# Antibody swaps against a MIP18 family-like domain-containing protein

Target, a MIP18 family-like domain-containing protein: MTKRQVEAVLRGVMDPELGVNIVDLGLIYKIEINEQETMSKVRIVMTLTTPGCPLGGWFVDKVTEAVAEGLKLDKSQVTVEISFDPPWNQELMSEEAKAQLGF

Starting antibody Fv, numbered sequentially along each chain: VH: EVQLVESGGGVVQPGGSLRLSCAASGFDFSLSTMHWVRQAPGKGLEWVSVIYYVLGIKYYADSVKGRFSISRDDSKNSLYLQMNSLRTEDTALYYCAKQDVDYDSGSSSPSFFMAVWGQGTTVTVSS VL: QSVLTQPPSASGTPGQRVTISCSGSSSFSASNSINWYQQLPGTAPKLLIYSNNKRPSGVPDRFSGSKSGTSASLAISGLQSEDEADYYCAARISPKSFVFGGGTKLTVL

The predicted pose of the binder on its target:
């Protein structure tokens, strides 16, 4: 599996408040794929637009489910971590996301 | 205790302006999406506007777009509605409301609803 | 046309079960959640049902909500005189659009 395949799955995950996918929002910091064993593992480091976001748990669950289902992995093969270092800011958004939100 | 208190209503002539305020307490206002909803006398509820806590993103009902402006001041725990070019059909009781969110594990989409409402402030537009 | 349609009125006698319908049209989908608000005479609206069928703390279990496809229903069992109020269904259609039904005036006879 490739980082492009993982990213394609992640583009299907929408921020339910902003209506923009999480890749275009710039929420994905890192995608790591470990294929050194017979079982592939995927680690995703992502952020939230605000550290106190009440949907943090929902995002972790949704991303885990989307990647596992989309790549035919067991959920134990997918790790999702939230990081605010660096903090998110609006410059991380794609030009498409900025235009959609009226920037 | 979560509380919302609207103020700034009054009587104005058509074409006039009015600014409504909503004072919030008992919750983290800076993490809350806020709404204005109105109710004309003897009529139902009509959504007016939302302001999201993320980036202060704002949306309006078509009936008020271009005339009303929603804003927030997180340092004062306050929500505002600037109403310009007022019309007689803008006569209503105006409520502010705090949005809340709910989701279940495995849910495909969270739900969003107006969990707490103020008592409203009355706007009358008449010649 | 309204995105959410409710009957303008409903009635029942104490102890009966009453249902109030809420029908979605063009912009409303099966994936949108329905919320219900109760407005007692002369008061602000109060959240009655959220996420289609969940009750906030303090709402009696004789109030129940359901949703099937684009249609939703509020049921009130064991009807009481204090249930006389206006009832609104509501939905967030998108991050940009929130809608209320036209409201149903419930009379307890």

All structures and outcomes here are computed predictions, not measurements.

## Design 1

Q: Heavy-chain Thr33 grazes target Glu17, Tyr52 packs against it, and Ser107's backbone hydrogen-bonds to target Trp58. Does the T33Q, Y52I, S107Y variant hold on more tightly?

A: Seemingly not; its predicted grip loosens. Gln33 hydrogen-bonds to Glu17 and Ile52 shifts to target Leu18, but Tyr107 makes no lasting contact. Heavy-chain Val101 also leaves the target, so losses may outweigh gains.

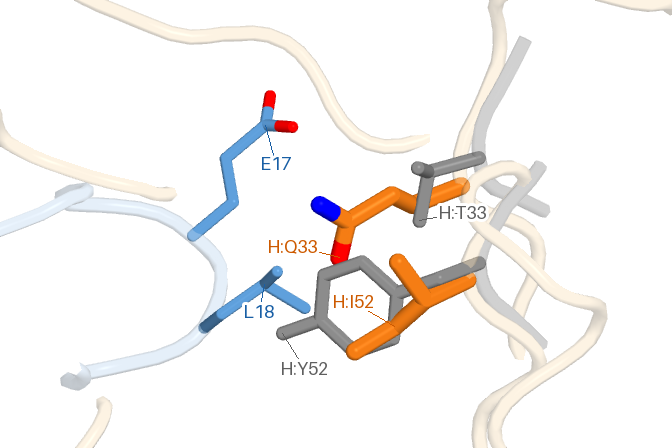
Heavy-chain Y52I and T33Q by target Glu17 and Leu18, with old side chains gray, new ones orange and the target blue. Dashes in these pictures mark polar contacts in a single prediction; a bond that most other predictions lack is treated as absent in the text.

## Design 2

Q: Heavy-chain Ser32 (CDR-H1) has no stable contact, and Ser108 (CDR-H3) brushes target Trp58 and Lys62. Should S32H with S108P go into affinity maturation?

A: No; the pair severely undermines predicted binding, and no reliable complex emerges. Such light contacts cannot explain this; altered loop shape might.

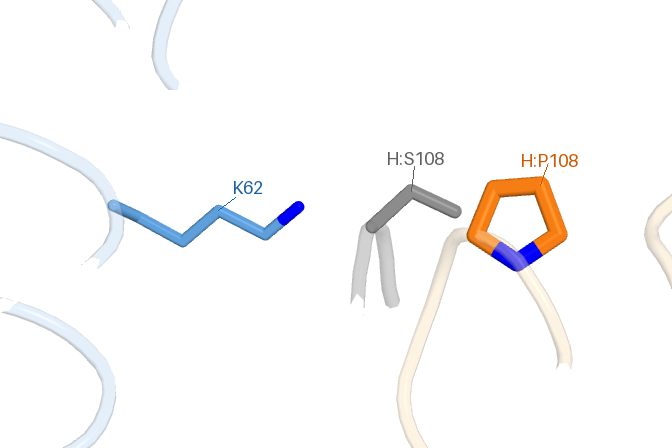
Heavy-chain S108P near target Lys62.

## Design 3

Q: In heavy-chain CDR-H2, Leu55 rests on target Trp88, Gln90 and Phe103, and Ile57 on target Leu101. How does the L55A, I57Q variant compare with the running best?

A: It is predicted to bind far more weakly, with no dependable placement. A shorter side chain and a polar one probably cover this greasy patch poorly.

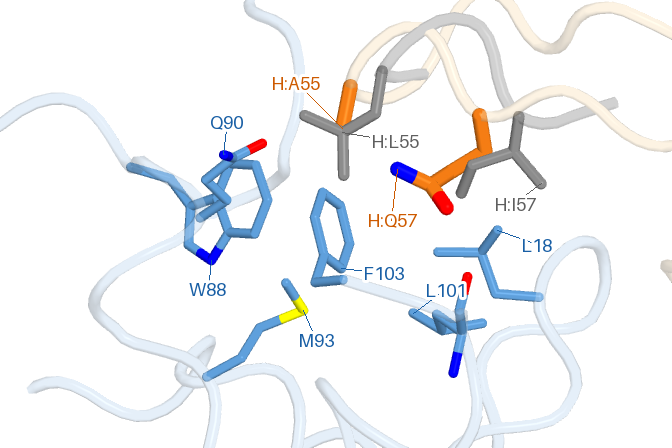
Heavy-chain L55A and I57Q near target Trp88, Gln90, Leu101 and Phe103.

## Design 4

Q: Heavy-chain Leu31 touches target Thr50 and Gly52; Tyr103 touches target Leu55, Gly57 and Trp58; Phe112 touches target Pro16, Glu17 and Leu55. Suppose L31V, Y103N and F112L were introduced. What would happen?

A: Predicted binding would weaken sharply, leaving the docking uncertain. Removing both CDR-H3 rings plausibly sacrifices broad packing surfaces.

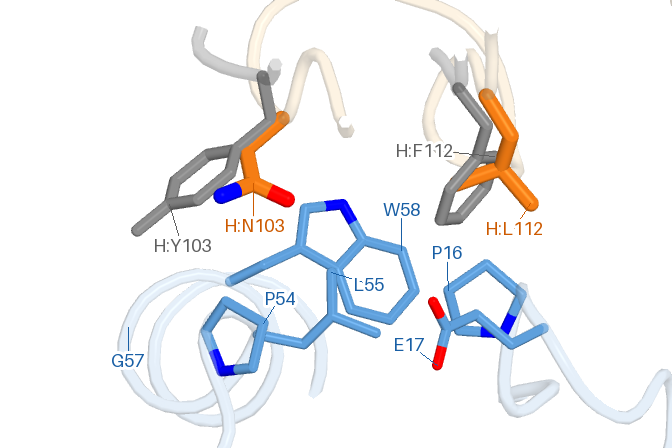
Heavy-chain Y103N and F112L near target Pro16, Glu17, Leu55 and Trp58.

## Design 5

Q: Heavy-chain Tyr52 meets target Glu17, Val54 meets target Leu18 and Thr49, and Phe112 meets target Pro16, Glu17 and Leu55. Do Y52I, V54S and F112K reduce binding?

A: Yes, greatly, in the prediction. Ile52 adds Leu18, but Ser54 disengages and Lys112 trades its packing for a hydrogen bond to Pro16's backbone, probably a poor exchange.

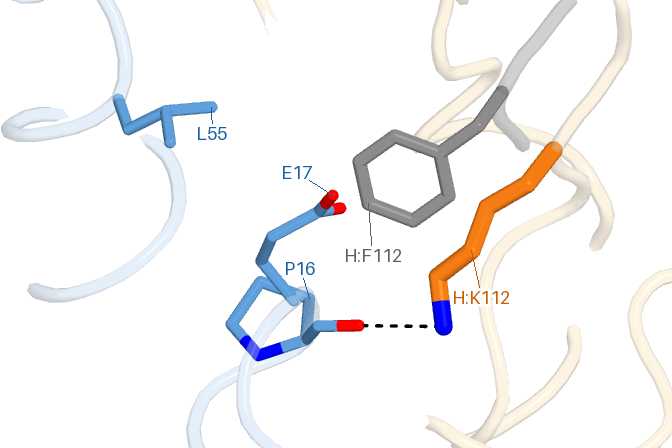
Heavy-chain F112K near target Pro16, Glu17 and Leu55.

## Design 6

Q: Heavy-chain Thr33 grazes target Glu17, Tyr53 hydrogen-bonds to it and packs on target Thr50, and Ser105 skims target Asp61. Would T33D, Y53H and S105P compromise the hold?

A: Unlikely; the predicted hold tightens, making this the running best. His53 both packs against and hydrogen-bonds to Thr50, while Pro105 still skims Asp61 and may stiffen CDR-H3. Asp33 puts like charge beside Glu17, so not every swap need be helping.

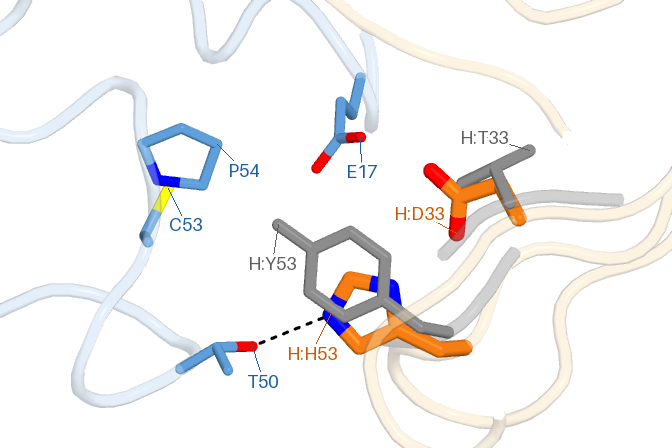
Heavy-chain Y53H and T33D near target Glu17 and Thr50.

## Design 7

Q: Heavy-chain Leu31 now only grazes target Thr50, as Pro105 does target Asp61. Does the L31H, P105V variant hold on more tightly?

A: Seemingly not; its modelled grip loosens. His31 packs against Thr50, but Val105 drifts away and heavy-chain Val101 loses target Pro54 and Leu55, suggesting that CDR-H3 shifts.

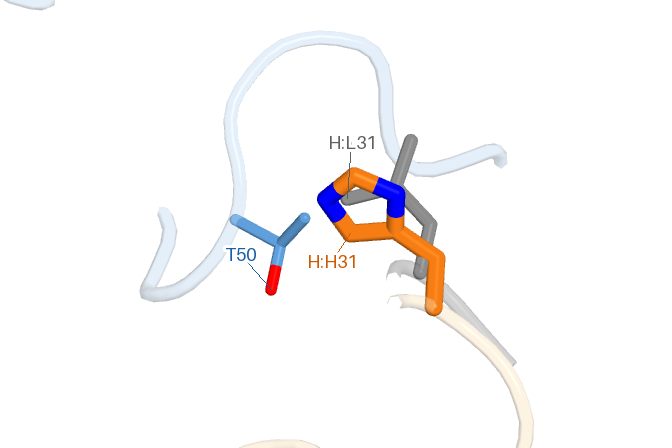
Heavy-chain L31H beside target Thr50.

## Design 8

Q: Heavy-chain Val54 sits against target Leu18 and Thr49, and Pro110 against target Pro16, Leu55 and Trp58. Should V54W with P110G go into affinity maturation?

A: No; predicted binding collapses, with no trustworthy arrangement. Tryptophan may crowd its site, while glycine removes packing and loosens CDR-H3.

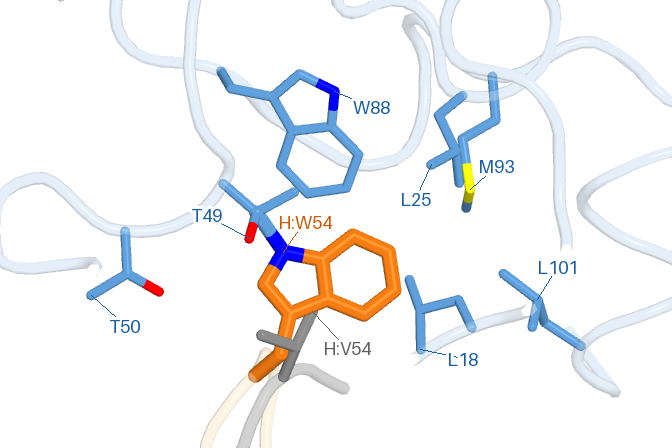
Heavy-chain V54W near target Leu18, Thr49 and Trp88.

## Design 9

Q: Heavy-chain Leu55 contacts target Trp88, Gln90 and Phe103, and Pro110 contacts target Pro16, Leu55 and Trp58. How does the L55Q, P110N variant compare with the running best?

A: It is expected to bind far more weakly and cannot be placed confidently. Both swaps put polar amides against largely hydrophobic surfaces, a likely mismatch.

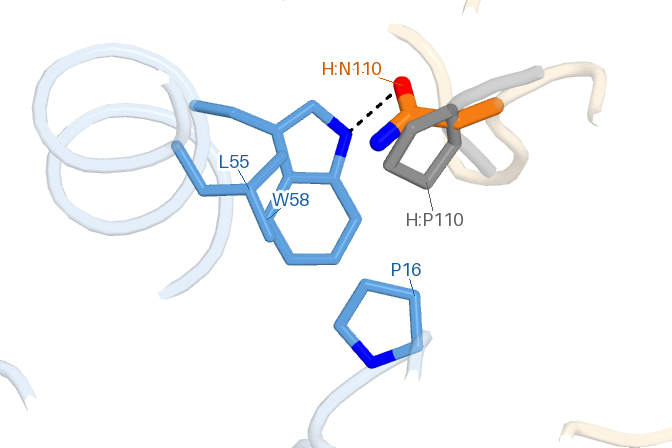
Heavy-chain P110N near target Pro16, Leu55 and Trp58.

## Design 10

Q: Heavy-chain Tyr52 and light-chain Pro95 (CDR-L3) both lean on target Glu17. Suppose Y52F and P95N were introduced. What would happen?

A: Predicted binding would change little, so the running best stays. Phe52 keeps Glu17 and adds target Leu18, suggesting the hydroxyl is dispensable. Asn95 hydrogen-bonds to Leu18's backbone and packs on Leu18 and Gly19, without evident benefit.

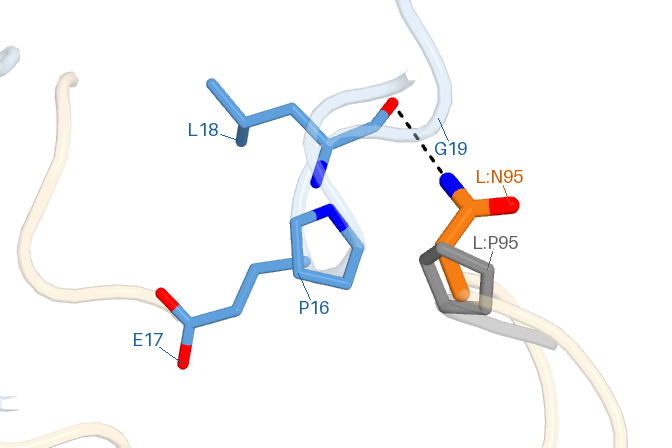
Light-chain P95N near target Glu17, Leu18 and Gly19.

## Design 11

Q: Heavy-chain Ser109 brushes target Trp58, and Phe112 covers target Pro16 and Glu17. Do S109Y and F112N reduce binding?

A: Yes, predicted binding drops steeply. Tyr109 merely skims Pro16 and Trp58, and Asn112 scarcely reaches Glu17. The new ring apparently cannot replace the lost one.

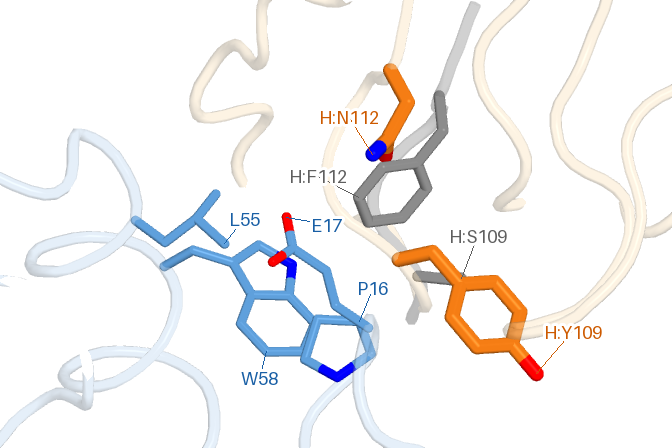
Heavy-chain F112N and S109Y near target Pro16, Glu17 and Trp58.

## Design 12

Q: Heavy-chain Leu31 grazes target Thr50, and Ser108 grazes target Trp58 and Lys62. Would L31F and S108R compromise the hold?

A: Yes, the predicted hold weakens. Phe31 packs on Thr50 and Pro51, while Arg108 only brushes Trp58. The added bulk may displace neighbors: heavy-chain Leu55 loses target Trp88, and Ser107 its bond to Trp58.

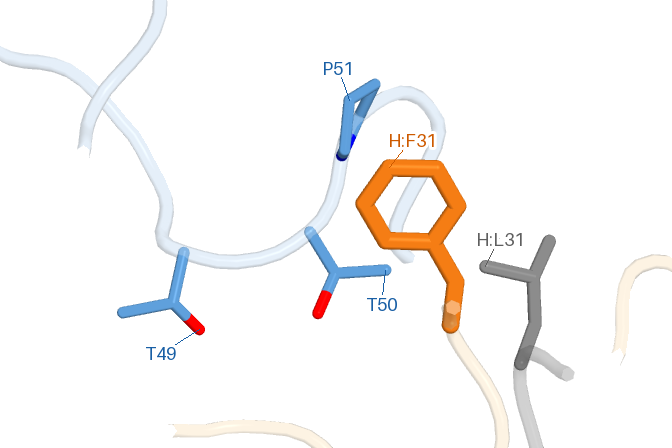
Heavy-chain L31F near target Thr50 and Pro51.

## Design 13

Q: Heavy-chain Val54 touches target Leu18 and Thr49; Ser108 grazes target Trp58 and Lys62; Pro110 touches target Pro16, Leu55 and Trp58. Does the V54I, S108G, P110V variant hold on more tightly?

A: Seemingly not; its predicted grip stays similar, and the swaps are not kept. Ile54 retains both partners, Gly108 skims Trp58, and Val110 holds Leu55 and Trp58. Modest aliphatic replacements appear tolerated.

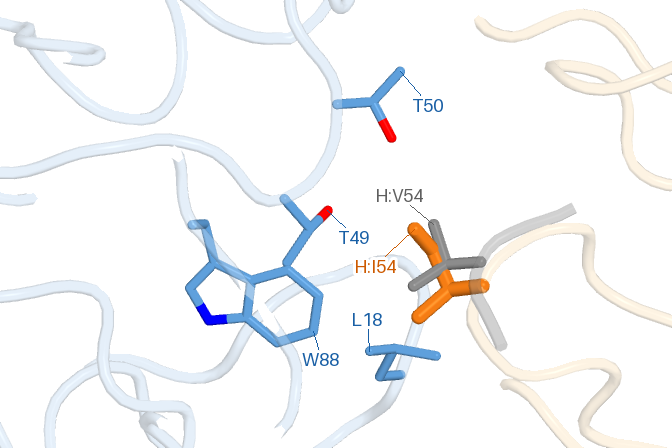
Heavy-chain V54I beside target Leu18 and Thr49.

## Design 14

Q: Heavy-chain Val54 packs on target Leu18 and Thr49, and Pro105 skims target Asp61. Should V54F with P105L go into affinity maturation?

A: No; predicted binding suffers badly. Phe54 additionally reaches target Leu25 and Trp88, but Leu105 disengages, heavy-chain His53 loses its hydrogen bond, and Val101 loses its packing. The ring may wedge the partners apart, or CDR-H3 may miss its proline.

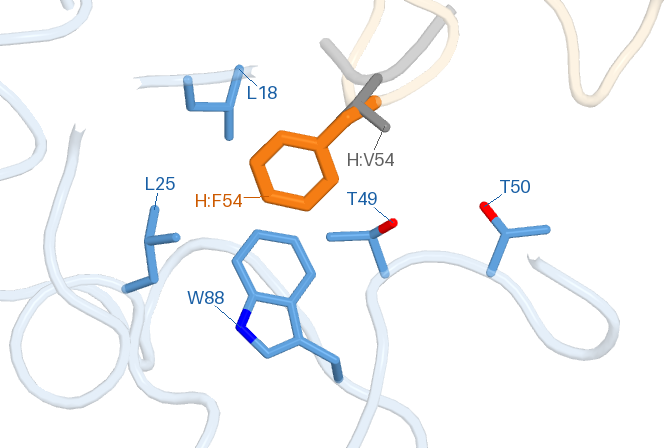
Heavy-chain V54F among target Leu18, Leu25, Thr49 and Trp88.

## Design 15

Q: Heavy-chain Val54 lies against target Leu18 and Thr49, and Ile57 against target Leu101. How does the V54Q, I57L variant compare with the running best?

A: It is predicted to bind more tightly and becomes the running best. Gln54 hydrogen-bonds to target Asp15, Glu17 and Thr49 while still touching Leu18, which Leu57 now also contacts. Glutamine seems long enough to reach these polar partners without a ring's bulk.

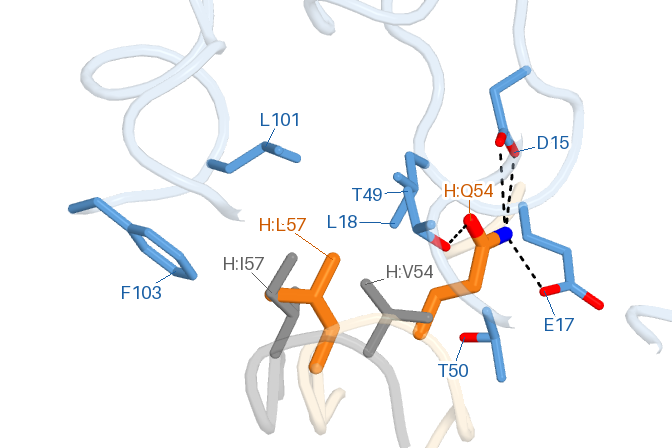
Heavy-chain V54Q and I57L near target Asp15, Glu17, Leu18 and Thr49.

## Design 16

Q: Heavy-chain Leu31 now rests on target Gly52, and Pro110 on target Pro16, Leu55 and Trp58. Suppose L31N and P110E were introduced. What would happen?

A: Predicted binding would weaken greatly. Asn31 keeps Gly52 and hydrogen-bonds to target Thr50. Glu110 hydrogen-bonds to Trp58 but abandons Pro16 and Leu55, and heavy-chain Phe112 loses packing too. Charge probably suits this nonpolar patch poorly.

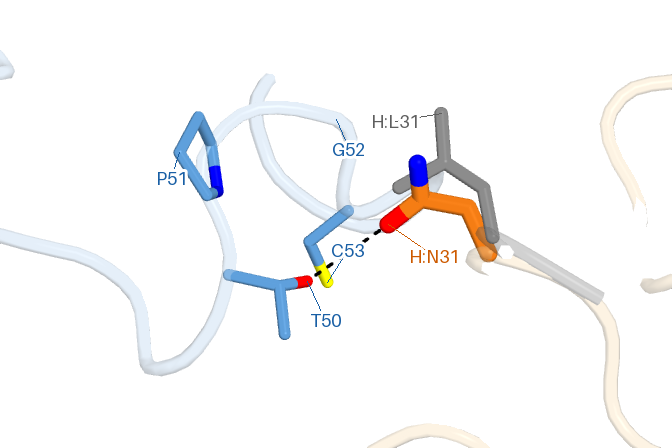
Heavy-chain L31N near target Thr50 and Gly52.

## Design 17

Q: Heavy-chain Leu31 touches target Gly52, while heavy-chain Tyr52 and light-chain Pro95 touch target Glu17. Do L31G, Y52N and P95D reduce binding?

A: Yes, markedly, according to the prediction. All three new residues make only glancing contact. Lost packing is the likely cost, and Asp95 brings more negative charge toward Glu17.

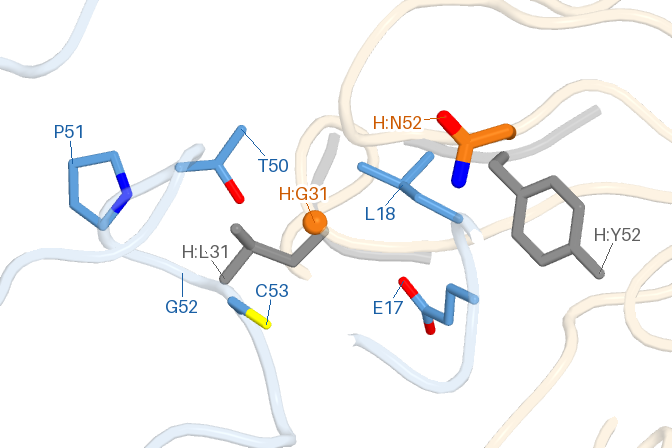
Heavy-chain L31G and Y52N near target Glu17, Leu18 and Gly52.

## Design 18

Q: Heavy-chain Val101 packs on target Pro54 and Leu55, and Pro110 on target Pro16, Leu55 and Trp58. Would V101L and P110I compromise the hold?

A: Unlikely; the predicted hold tightens, and both swaps are kept. Heavy-chain Leu101 retains both partners, Ile110 packs on Pro16 and Trp58, and Ser108 settles against target Lys62. Slightly larger hydrophobic side chains may fill this surface better.

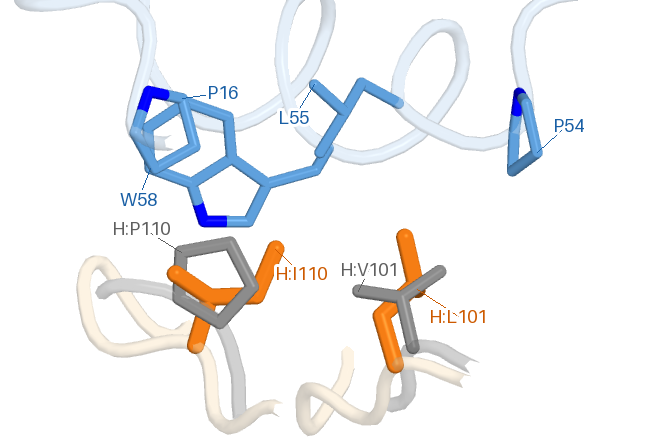
Heavy-chain P110I and V101L near target Pro16, Pro54, Leu55 and Trp58.

## The overall best

Design 18 carries heavy-chain T33D, Y53H, V54Q, I57L, V101L, S105P and P110I. It is predicted to bind far better than the start, with a confidently modelled interface.

Final sequence: VH: EVQLVESGGGVVQPGGSLRLSCAASGFDFSLSDMHWVRQAPGKGLEWVSVIYHQLGLKYYADSVKGRFSISRDDSKNSLYLQMNSLRTEDTALYYCAKQDLDYDPGSSSISFFMAVWGQGTTVTVSS VL: QSVLTQPPSASGTPGQRVTISCSGSSSFSASNSINWYQQLPGTAPKLLIYSNNKRPSGVPDRFSGSKSGTSASLAISGLQSEDEADYYCAARISPKSFVFGGGTKLTVL

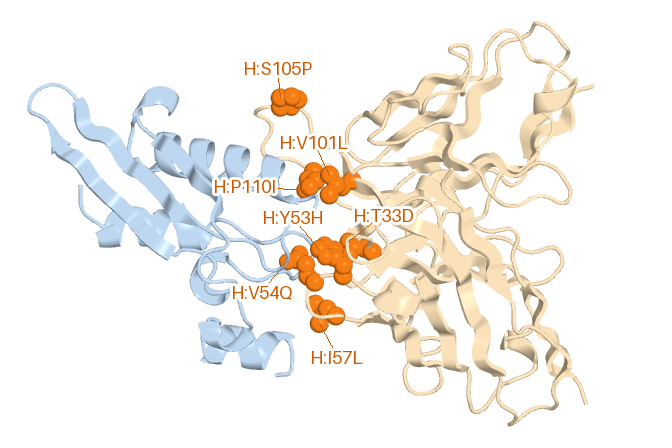
The final complex, with the target pale blue, the binder pale orange and the changed side chains as orange spheres.

## What this target wants

Because the swaps came in groups, each position's preference is an inference.

In heavy-chain CDR-H2, the predictions favor an aromatic ring at 52 against target Glu17, and glutamine at 54 to hydrogen-bond with target Asp15, Glu17 and Thr49. Leucines at 55 and 57 cover target Leu18, Trp88, Met93, Leu101 and Phe103.

In heavy-chain CDR-H3, they favor aliphatic side chains at 101 and 110, with Tyr103 and Phe112, spread across target Pro16, Glu17, Pro54, Leu55, Gly57 and Trp58. At the edges, they favor keeping heavy-chain Leu31, His53 and Pro105. Light-chain Arg92, never varied, hydrogen-bonds to the backbone of target Pro16.

The predictions disfavor rings or serine at heavy-chain 54, small or polar residues at 55 and 110, and loss of the rings at 52, 103 or 112. New hydrogen bonds seem most useful when the surrounding packing survives.